A phenylalanine in a loop near the amino terminus of Immunity protein 42 marks one end of the site examined here. Beyond it lie strands and loops that mix hydrophobic side chains with charged ones. The binder is a helical miniprotein of 87 residues. All structures and effects described here are computed rather than measured, and real binding may differ.

Target sequence: MIFGQPFEFAVFYETLEKTDDNYWKYGIFSFFIDDEIYPSKGSNYTLPIAINYLKDSQQEINSCKSVGLSLSENESELITQLAHSHGILLDSDPDDLELPDSEALGVFLSPTEISDVGFYLFYYPKDNDEECLIYSSDYGSTAKKTTLKKGTVSNVLQKLPCQEAI

Starting binder: SREERLAAALAARLRQLVDYYRDKFREIRAEAGDESEEEVLERLIAEVAEVSEWAADLLRRAFKEDIDDDDEYRELARELLRKYASQ

Predicted starting complex, target first:
Amino acid sequence: MIFGQPFEFAVFYETLEKTDDNYWKYGIFSFFIDDEIYPSKGSNYTLPIAINYLKDSQQEINSCKSVGLSLSENESELITQLAHSHGILLDSDPDDLELPDSEALGVFLSPTEISDVGFYLFYYPKDNDEECLIYSSDYGSTAKKTTLKKGTVSNVLQKLPCQEAI
Amino acid sequence: SREERLAAALAARLRQLVDYYRDKFREIRAEAGDESEEEVLERLIAEVAEVSEWAADLLRRAFKEDIDDDDEYRELARELLRKYASQ
């Protein structure tokens, strides 16, 4: 199942296994972003955890403000600021770095199993017409940015199924 | 091109899916007593269809057409992309 536009932004999943009570489901999960598929590890994901995380993120996306981040910075600086605002330390950070409590910038869209394999995905609104995805496939060491029409991400996420329909 | 790059990446995911079920097919076939190869395959496809009709249709095609090389998987990926590109 592909949700969204594969050449812009989409979510792909397929259930391969499920428990006898149909509660836990496991399989393939990927993001389609700007003609690429992430993460490179495609299978062995706990689908309800990933999908419900994304569905719950819609509230944060809809209320997210374009404040506190300058999109003119290079992608490495953008991902660092975004990660730090969410309490996420990067491999390039000093070992003794402690992050202050601060308001989160943007929305962190990587469910735990996805971030565990090094794929960090952040949503950030640009203005009334556009929004951005800033993402890394190497634990924040390098990053990319793509610009989307405002509402693209939330339109994809709202199509994701409820737990029972996964 | 953009389309070819995306088709190649999606093809790799489709191959992973089919390879996963080829391994399961071999396991079931090794344990099957009197069942024919066709009976084992139909039982596997029926089990997959309980989880995903889409995956069951992919497997039916990949097994019955003996899809295995990169060009064949890329064509499957293009068909899938064409289906969703107009959403």
């Amino acid at each position: 199942m592909i949700f969204g536009q594969p050449f812009e932004f989409a979510v792909f999943y397929e259930t391969l296994e499920k428990t006898d009570d149909n509660y836990w489901k496991y399989g393939i999960f990927s993001f389609f972003i700007d003609d690429e598929i992430y993460p490179s590890k495609g299978s062995n994901y706990t689908l309800p955890i990933a999908i419900n995380y994304l569905k719950d993120s819609q509230q944060e996306i809809n209320s997210c403000k374009s404040v506190g981040l300058s999109l003119s910075e290079n992608e490495s600086e953008l991902i660092t600021q975004l990660a730090h605002s969410h309490g996420i330390l990067l491999d390039s950070d000093p070992d003794d770095l402690e992050l202050p409590d601060s308001e989160a910038l943007g929305v962190f869209l990587s469910p735990t199993e996805i971030s565990d394999v090094g794929f960090y995905l952040f949503y950030y609104p640009k203005d009334n017409d556009e929004e951005c995805l800033i993402y890394s496939s190497d634990y924040g060491s390098t990053a990319k940015k793509t610009t989307l029409k405002k509402g693209t991400v939330s339109n994809v996420l709202q199509k994701l199924p409820c737990q029972e329909a996964i | 091109s953009r389309e070819e790059r995306l088709a190649a990446a999606l093809a790799a995911r489709l191959r992973q899916l089919v390879d996963y079920y080829r391994d399961k097919f071999r396991e079931i076939r090794a344990e099957a007593g009197d069942e024919s190869e066709e009976e084992v395959l139909e039982r596997l496809i029926a089990e997959v269809a309980e989880v995903s009709e889409w995956a069951a249709d992919l497997l039916r095609r990949a097994f019955k057409e003996d899809i295995d090389d990169d060009d064949e998987y890329r064509e499957l990926a293009r068909e899938l992309l064409r289906k969703y590109a107009s959403q």

At the outset, the binder's first helix runs from that phenylalanine, the target's Phe7, past Ile37 to Leu16, while its other helices reach the target's Pro6, Glu14 and Lys18. Each step mutates the incumbent, the leading design at that point, and is judged against it.

## Step 1: Position 21

The binder is modified by mutating tyrosine 21 to glycine, and its predicted affinity rises. Tyr21, in the first helix, rests against the target's Leu16, whereas glycine makes no lasting contact. The binder's Arg2 and Arg13 also trade some partners. The contacts do not explain the gain, though removing a bulky ring may let the helix settle differently. This variant becomes the incumbent.

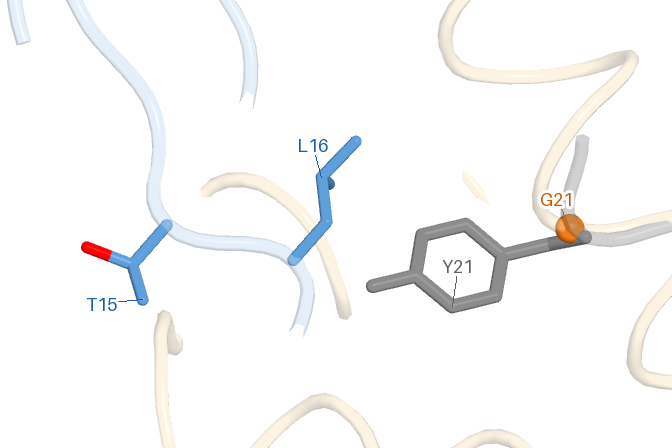
Tyrosine 21 to glycine beside the target's Thr15 and Leu16, with the old side chain gray, the new one orange and target residues blue. Throughout, dashed lines are the polar contacts of just the one model drawn; a bond that most other predictions lack is treated as absent in the text.

## Step 2: Position 9

With alanine 9 changed to serine, the modelled complex is likely looser than the incumbent's. Both residues lie against the target's Ile37 from the first helix, so the contacts reveal little. A hydroxyl is probably a poorer neighbour for isoleucine than a plain methyl group, and serine is less inclined to form helices. Ala9 stays.

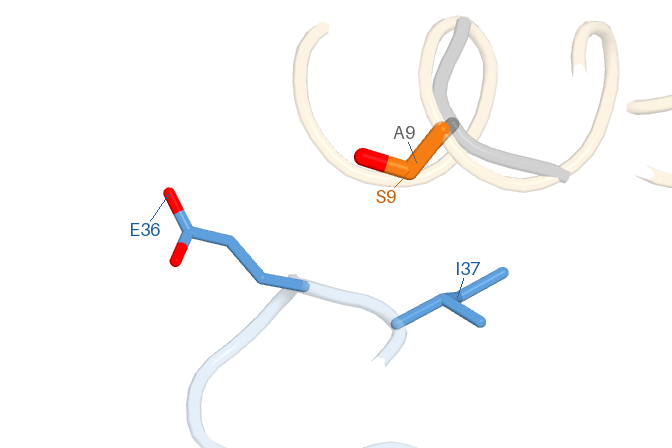
Alanine 9 to serine, with the target's Glu36 and Ile37.

## Step 3: Position 16

The glutamine 16 to leucine variant underperforms the incumbent in predicted binding. The binder's Gln16, in the first helix, hydrogen-bonds to the backbone of the target's Ser40. Leucine cannot do this and only grazes the target's Ile28, Gly42 and Ser43. This loop seems to prefer a polar partner, and Gln16 is retained.

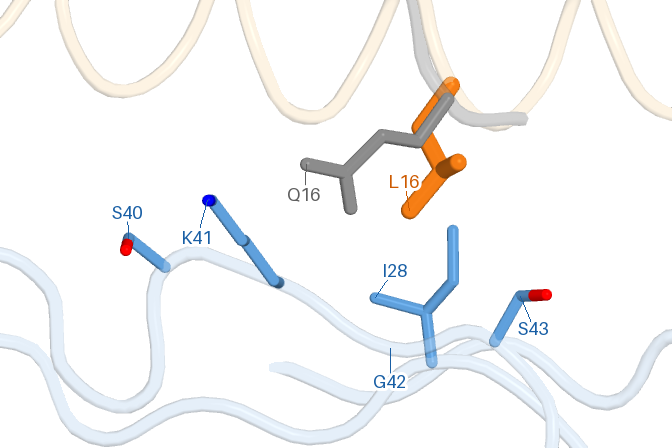
Glutamine 16 to leucine, with the target's Ile28 and Ser40 through Ser43.

## Step 4: Position 13

Mutating arginine 13 to serine destabilizes the modelled complex. From the middle of the first helix, Arg13 hydrogen-bonds to the target's Ser30 and to the backbone of Phe29 and Gly42, while leaning on Ile28, Ser40 and Lys41. Serine merely brushes Ile28 and Ser30. It is polar, but apparently too short to replace arginine's spread of hydrogen-bond donors, and it is rejected.

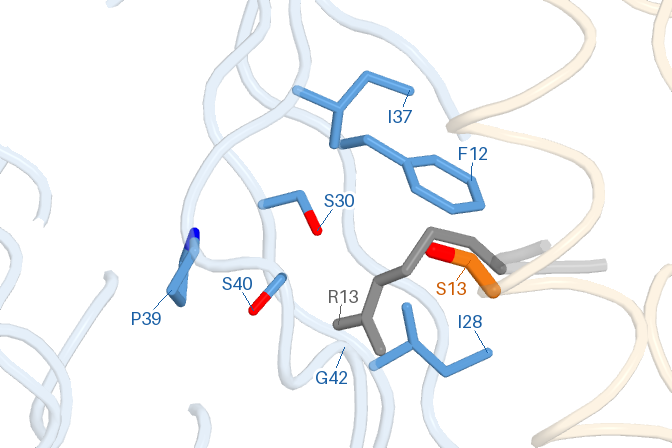
Arginine 13 to serine, amid target residues including Ile28, Ser30, Ser40 and Gly42.

## Step 5: Position 10

Consider leucine 10 to valine, which is predicted to worsen binding. Leu10, in the first helix, meets the target's Ile37, but valine meets Phe32 instead. The binder's Leu6 also loses Ile37, and its Arg2 stops resting on Phe7. The shorter, beta-branched side chain may unsettle the hydrophobic fit along the helix. Leu10 remains.

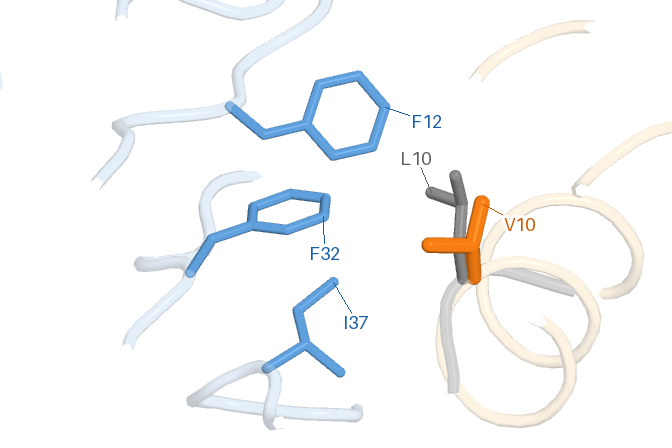
Leucine 10 to valine, with the target's Phe12, Phe32 and Ile37.

## Step 6: Position 17

Once leucine 17 is changed to alanine, affinity is expected to be lower. The binder's Leu17 extends from the first helix to the target's Glu14, Leu16 and Ile28. Alanine scarcely reaches the last two, and the binder's Arg13 rearranges its hydrogen bonds. A methyl group probably leaves this largely hydrophobic space underfilled, and the incumbent stands.

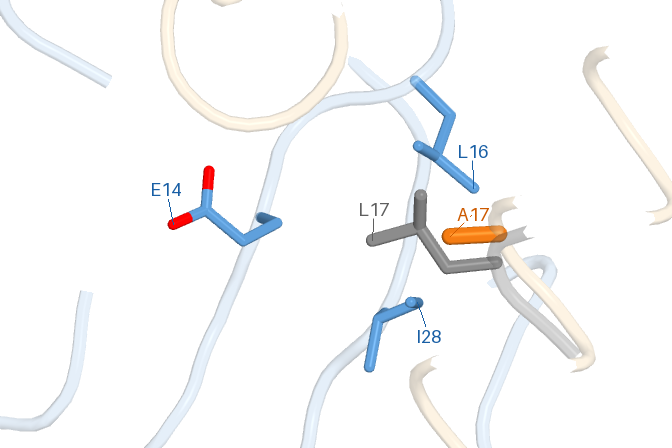
Leucine 17 to alanine, with the target's Glu14, Leu16 and Ile28.

## Step 7: Position 13

Through arginine 13 to phenylalanine, the binder's predicted affinity falls sharply. The ring lies against the target's Phe12, Ile28 and Gly42 but makes none of arginine's hydrogen bonds. Taken with the serine result, this suggests a need for both reach and polarity. A ring may be especially costly because it covers polar groups without satisfying them. Arg13 is kept.

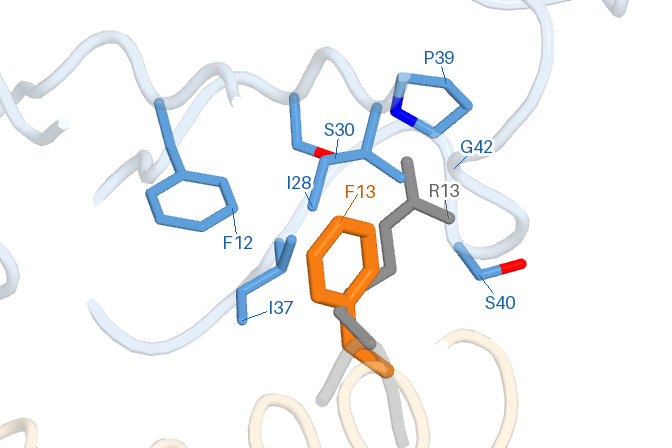
Arginine 13 to phenylalanine, amid target residues including Phe12, Ile28, Ser30 and Gly42.

## Step 8: Positions 20 and 55

The complex bearing tyrosine 20 to phenylalanine and alanine 55 to histidine is predicted to be tighter than the incumbent's. In the first helix, Phe20 keeps tyrosine's contact with the target's Leu16 and Glu17 but gives up hydrogen bonds to both. In the third helix, His55 skims the target's Glu14 and Leu16, as alanine does, and also Thr15. Elsewhere, the binder's Arg2 regains a salt bridge to the target's Asp35, and its Leu10 parts from Ile37. Neither mutation can be credited alone, and both enter the incumbent.

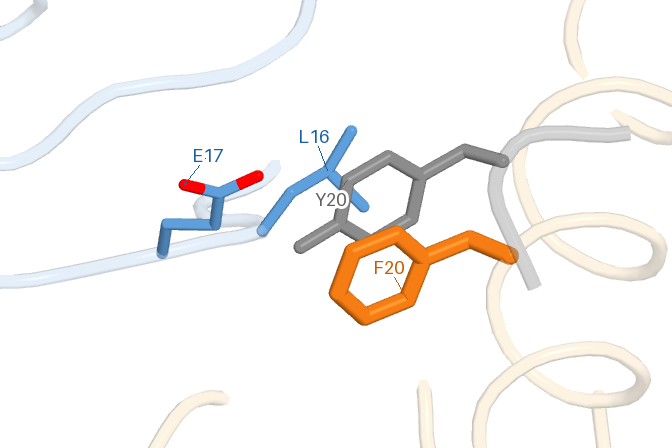
Tyrosine 20 to phenylalanine, with the target's Leu16 and Glu17.

## Step 9: Position 17

In predicted binding, the leucine 17 to phenylalanine variant falls far short of the incumbent. Leucine sits against the target's Glu14 and Ile28, but with phenylalanine the binder has no reliable placement, so there are no new contacts to interpret. A rigid ring may be too large for the space. Leu17 stays.

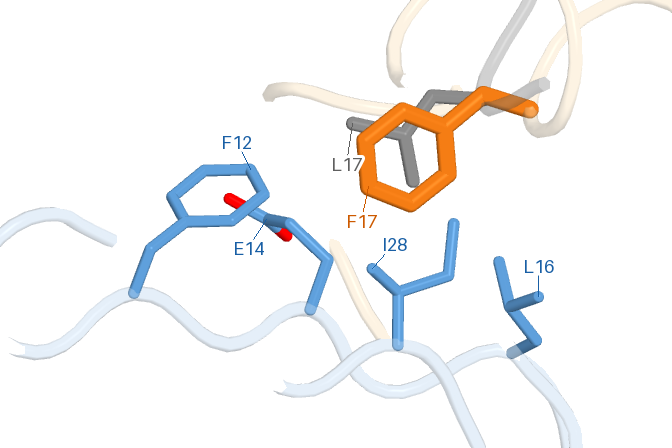
Leucine 17 to phenylalanine, with the target's Phe12, Glu14, Leu16 and Ile28.

## Step 10: Position 55

Mutating histidine 55 to glutamine stabilizes the computed complex. Where histidine makes only glancing contact, Gln55 hydrogen-bonds to the target's Glu14 and to the backbone of Thr15. A flexible amide, able to donate and accept, plausibly adapts to this strand better than a ring does, outweighing contacts lost by the binder's Leu10, Tyr84 and Ala85. Gln55 is carried forward.

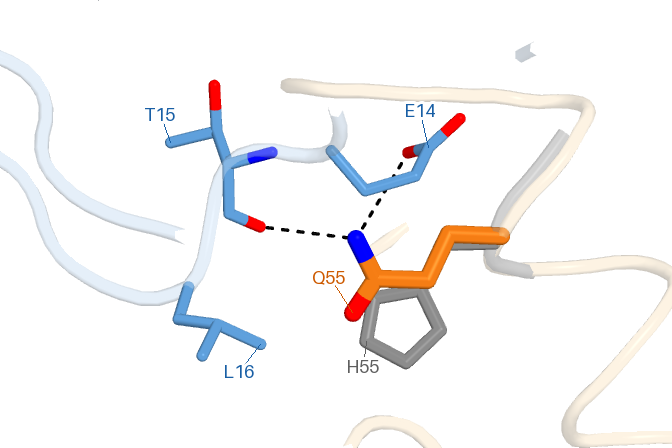
Histidine 55 to glutamine, with the target's Glu14, Thr15 and Leu16.

## Step 11: Positions 12 and 47

Consider alanine 12 to valine together with glutamate 47 to phenylalanine, which tend to worsen binding in the prediction. These positions, in the first and second helices, have no persistent target contact before or after. The binder's Gln16 does lose a hydrogen bond to the target's Ser43, but the contacts offer no clear cause. The two effects cannot be separated, and both mutations are dropped.

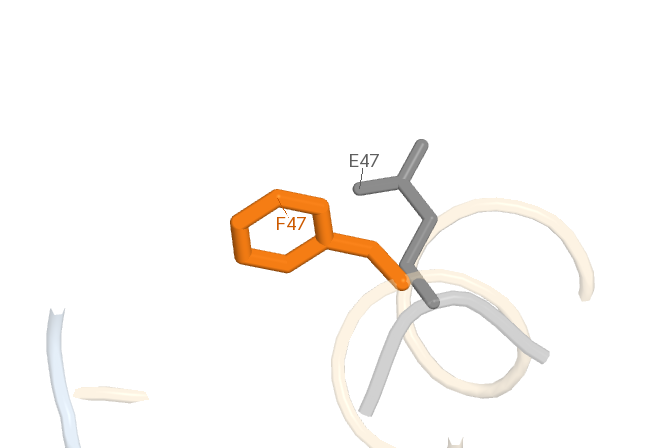
Glutamate 47 to phenylalanine, with no target residue near enough to be drawn.

## Step 12: Position 86

With serine 86 mutated to alanine, expected affinity is essentially unchanged. Neither residue engages the target from the end of the fourth helix, which probably explains the indifference. The backbone of the binder's Tyr84 gains a hydrogen bond to the target's Gln5 without evident benefit. The incumbent keeps Ser86.

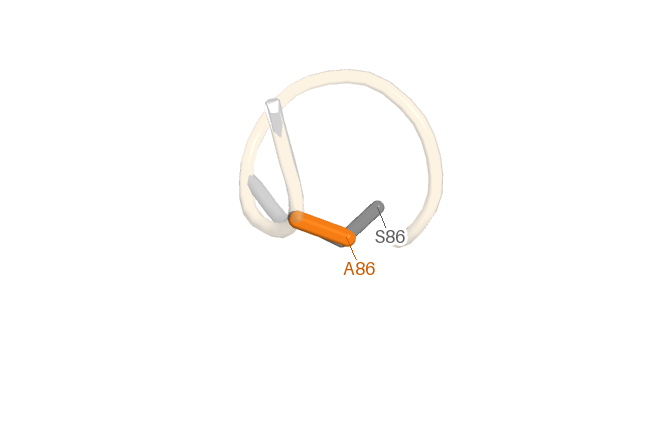
Serine 86 to alanine, with no target residue close enough to appear.

## Step 13: Position 52

The binder is altered by serine 52 to arginine, and its predicted affinity drops steeply. Ser52, in the loop between the second and third helices, hydrogen-bonds to the target's Glu14. Arginine forms a salt bridge with Glu14, hydrogen-bonds to Tyr13 and touches Met1, yet the binder's Val51 loses the target's Thr15 and Lys18. The long side chain may push the loop out of place despite the matching charge. Ser52 remains.

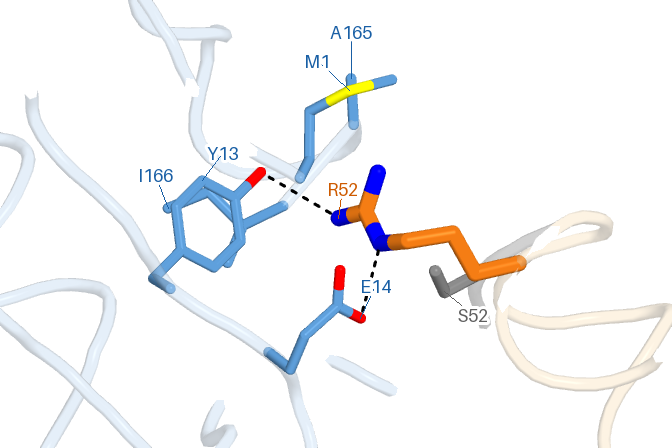
Serine 52 to arginine, with the target's Met1, Tyr13, Glu14, Ala165 and Ile166.

## Step 14: Position 17

The modelled complex bearing leucine 17 to tyrosine is likely much looser than the incumbent's. Tyrosine keeps the target's Ile28 and hydrogen-bonds to the backbone of Gly42, but loses Glu14. The binder's Gln16, Ser52 and Trp54 each lose a contact too. With alanine and both rings faring worse, the space appears sized for leucine, which is retained.

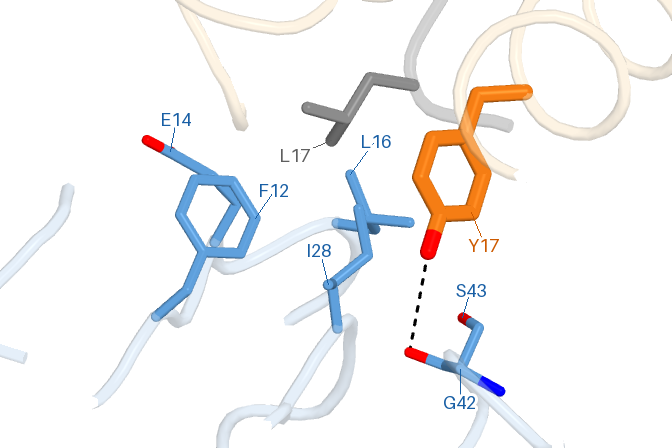
Leucine 17 to tyrosine, amid target residues including Glu14, Ile28 and Gly42.

## Step 15: Position 85

The alanine 85 to methionine variant roughly matches the incumbent in predicted binding. Ala85, in the fourth helix, just brushes the target's Gln5. Methionine reaches Phe7, but the binder's Leu81 loses that same ring, so one hydrophobic contact may simply replace another. The mutation is not adopted.

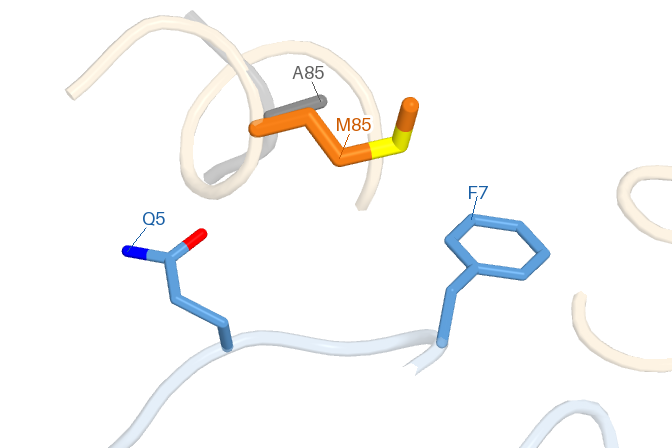
Alanine 85 to methionine, with the target's Gln5 and Phe7.

## Step 16: Position 51

Mutating valine 51 to serine leaves the complex's computed stability about the same. Val51 ends the second helix against the target's Thr15 and Lys18, whereas serine hardly reaches Lys18. A new salt bridge from the binder's Glu50 to that lysine may compensate. The incumbent keeps Val51.

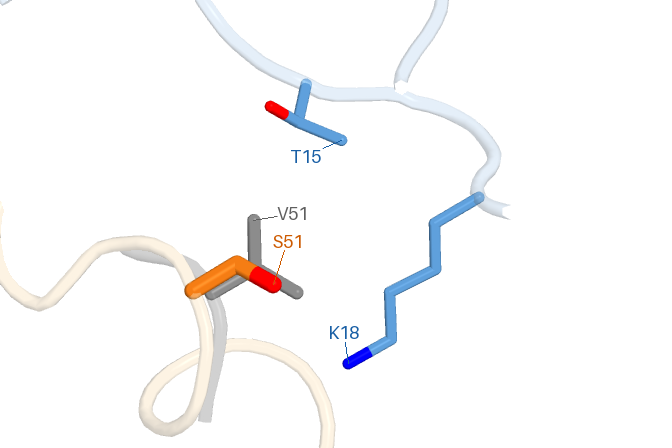
Valine 51 to serine, with the target's Thr15 and Lys18.

## Step 17: Position 81

Consider leucine 81 to lysine, which is predicted to worsen binding greatly. Leu81, in the fourth helix, covers the target's Pro6 and Phe7. Lysine abandons both for a salt bridge with Asp35. The binder's Arg2 loses its hold on the target's Phe7 and Asp35 and pairs with Asp34 instead. The new charge seems to compete with Arg2 while sacrificing hydrophobic contact, and Leu81 stays.

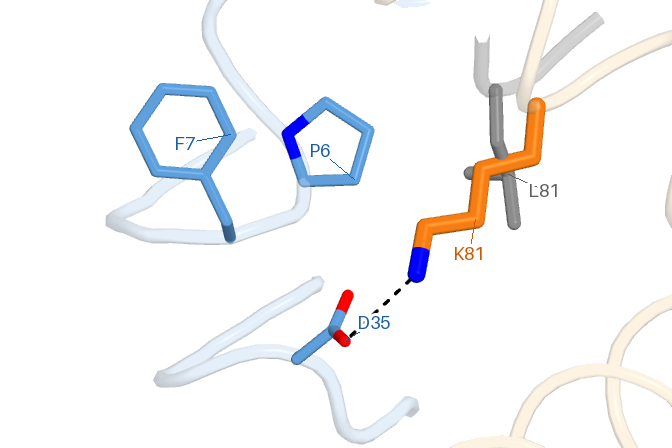
Leucine 81 to lysine, with the target's Pro6, Phe7 and Asp35.

## What the target asks of a binder

The best design overall emerges from step 10 and carries tyrosine 20 to phenylalanine, tyrosine 21 to glycine and alanine 55 to glutamine. It is predicted to bind far better than the starting design, with a confidently modelled interface.

Final binder: SREERLAAALAARLRQLVDFGRDKFREIRAEAGDESEEEVLERLIAEVAEVSEWQADLLRRAFKEDIDDDDEYRELARELLRKYASQ

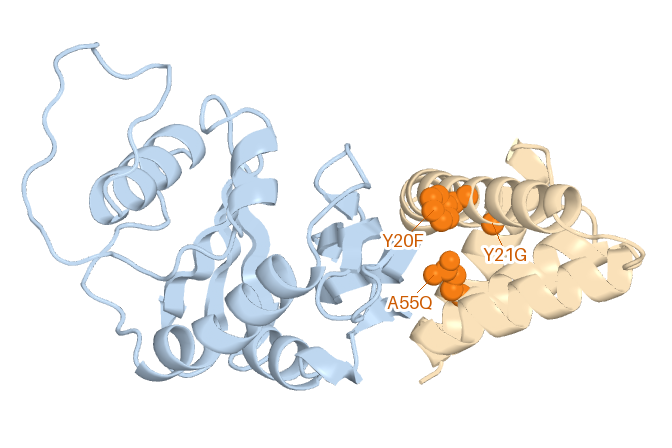
The final complex, with the target pale blue, the binder pale orange and side chains that differ from the start as orange spheres.

The predictions favor hydrophobic cover for the target's Pro6, Phe7 and Ile37, supplied by the binder's Leu6, Ala9, Leu81 and Tyr84, with leucine preferred to valine at position 10. The binder's Arg2 and Arg5 pair with the target's Asp35, and its Trp54 lies across Met1, Phe12 and Glu14. Positions 2, 5, 6, 54 and 84 are never varied, so their importance rests on contacts alone.

In the middle of the site, the predictions favor the binder's long, hydrogen-bonding Arg13, polar Gln16 and medium-sized, aliphatic Leu17. The strand carrying the target's Glu14 appears best served by neutral hydrogen-bonding partners, a small serine at binder position 52 and a glutamine at 55. Glycine is preferred to tyrosine at 21, while Phe20 is supported only as part of a pair. Positions 51, 85 and 86 tolerate the substitutions tried.

The mutations to avoid most are rings at binder positions 13 and 17, arginine at 52 and lysine at 81. In these models, a new salt bridge or hydrogen bond does not pay when it comes at the expense of the surrounding fit.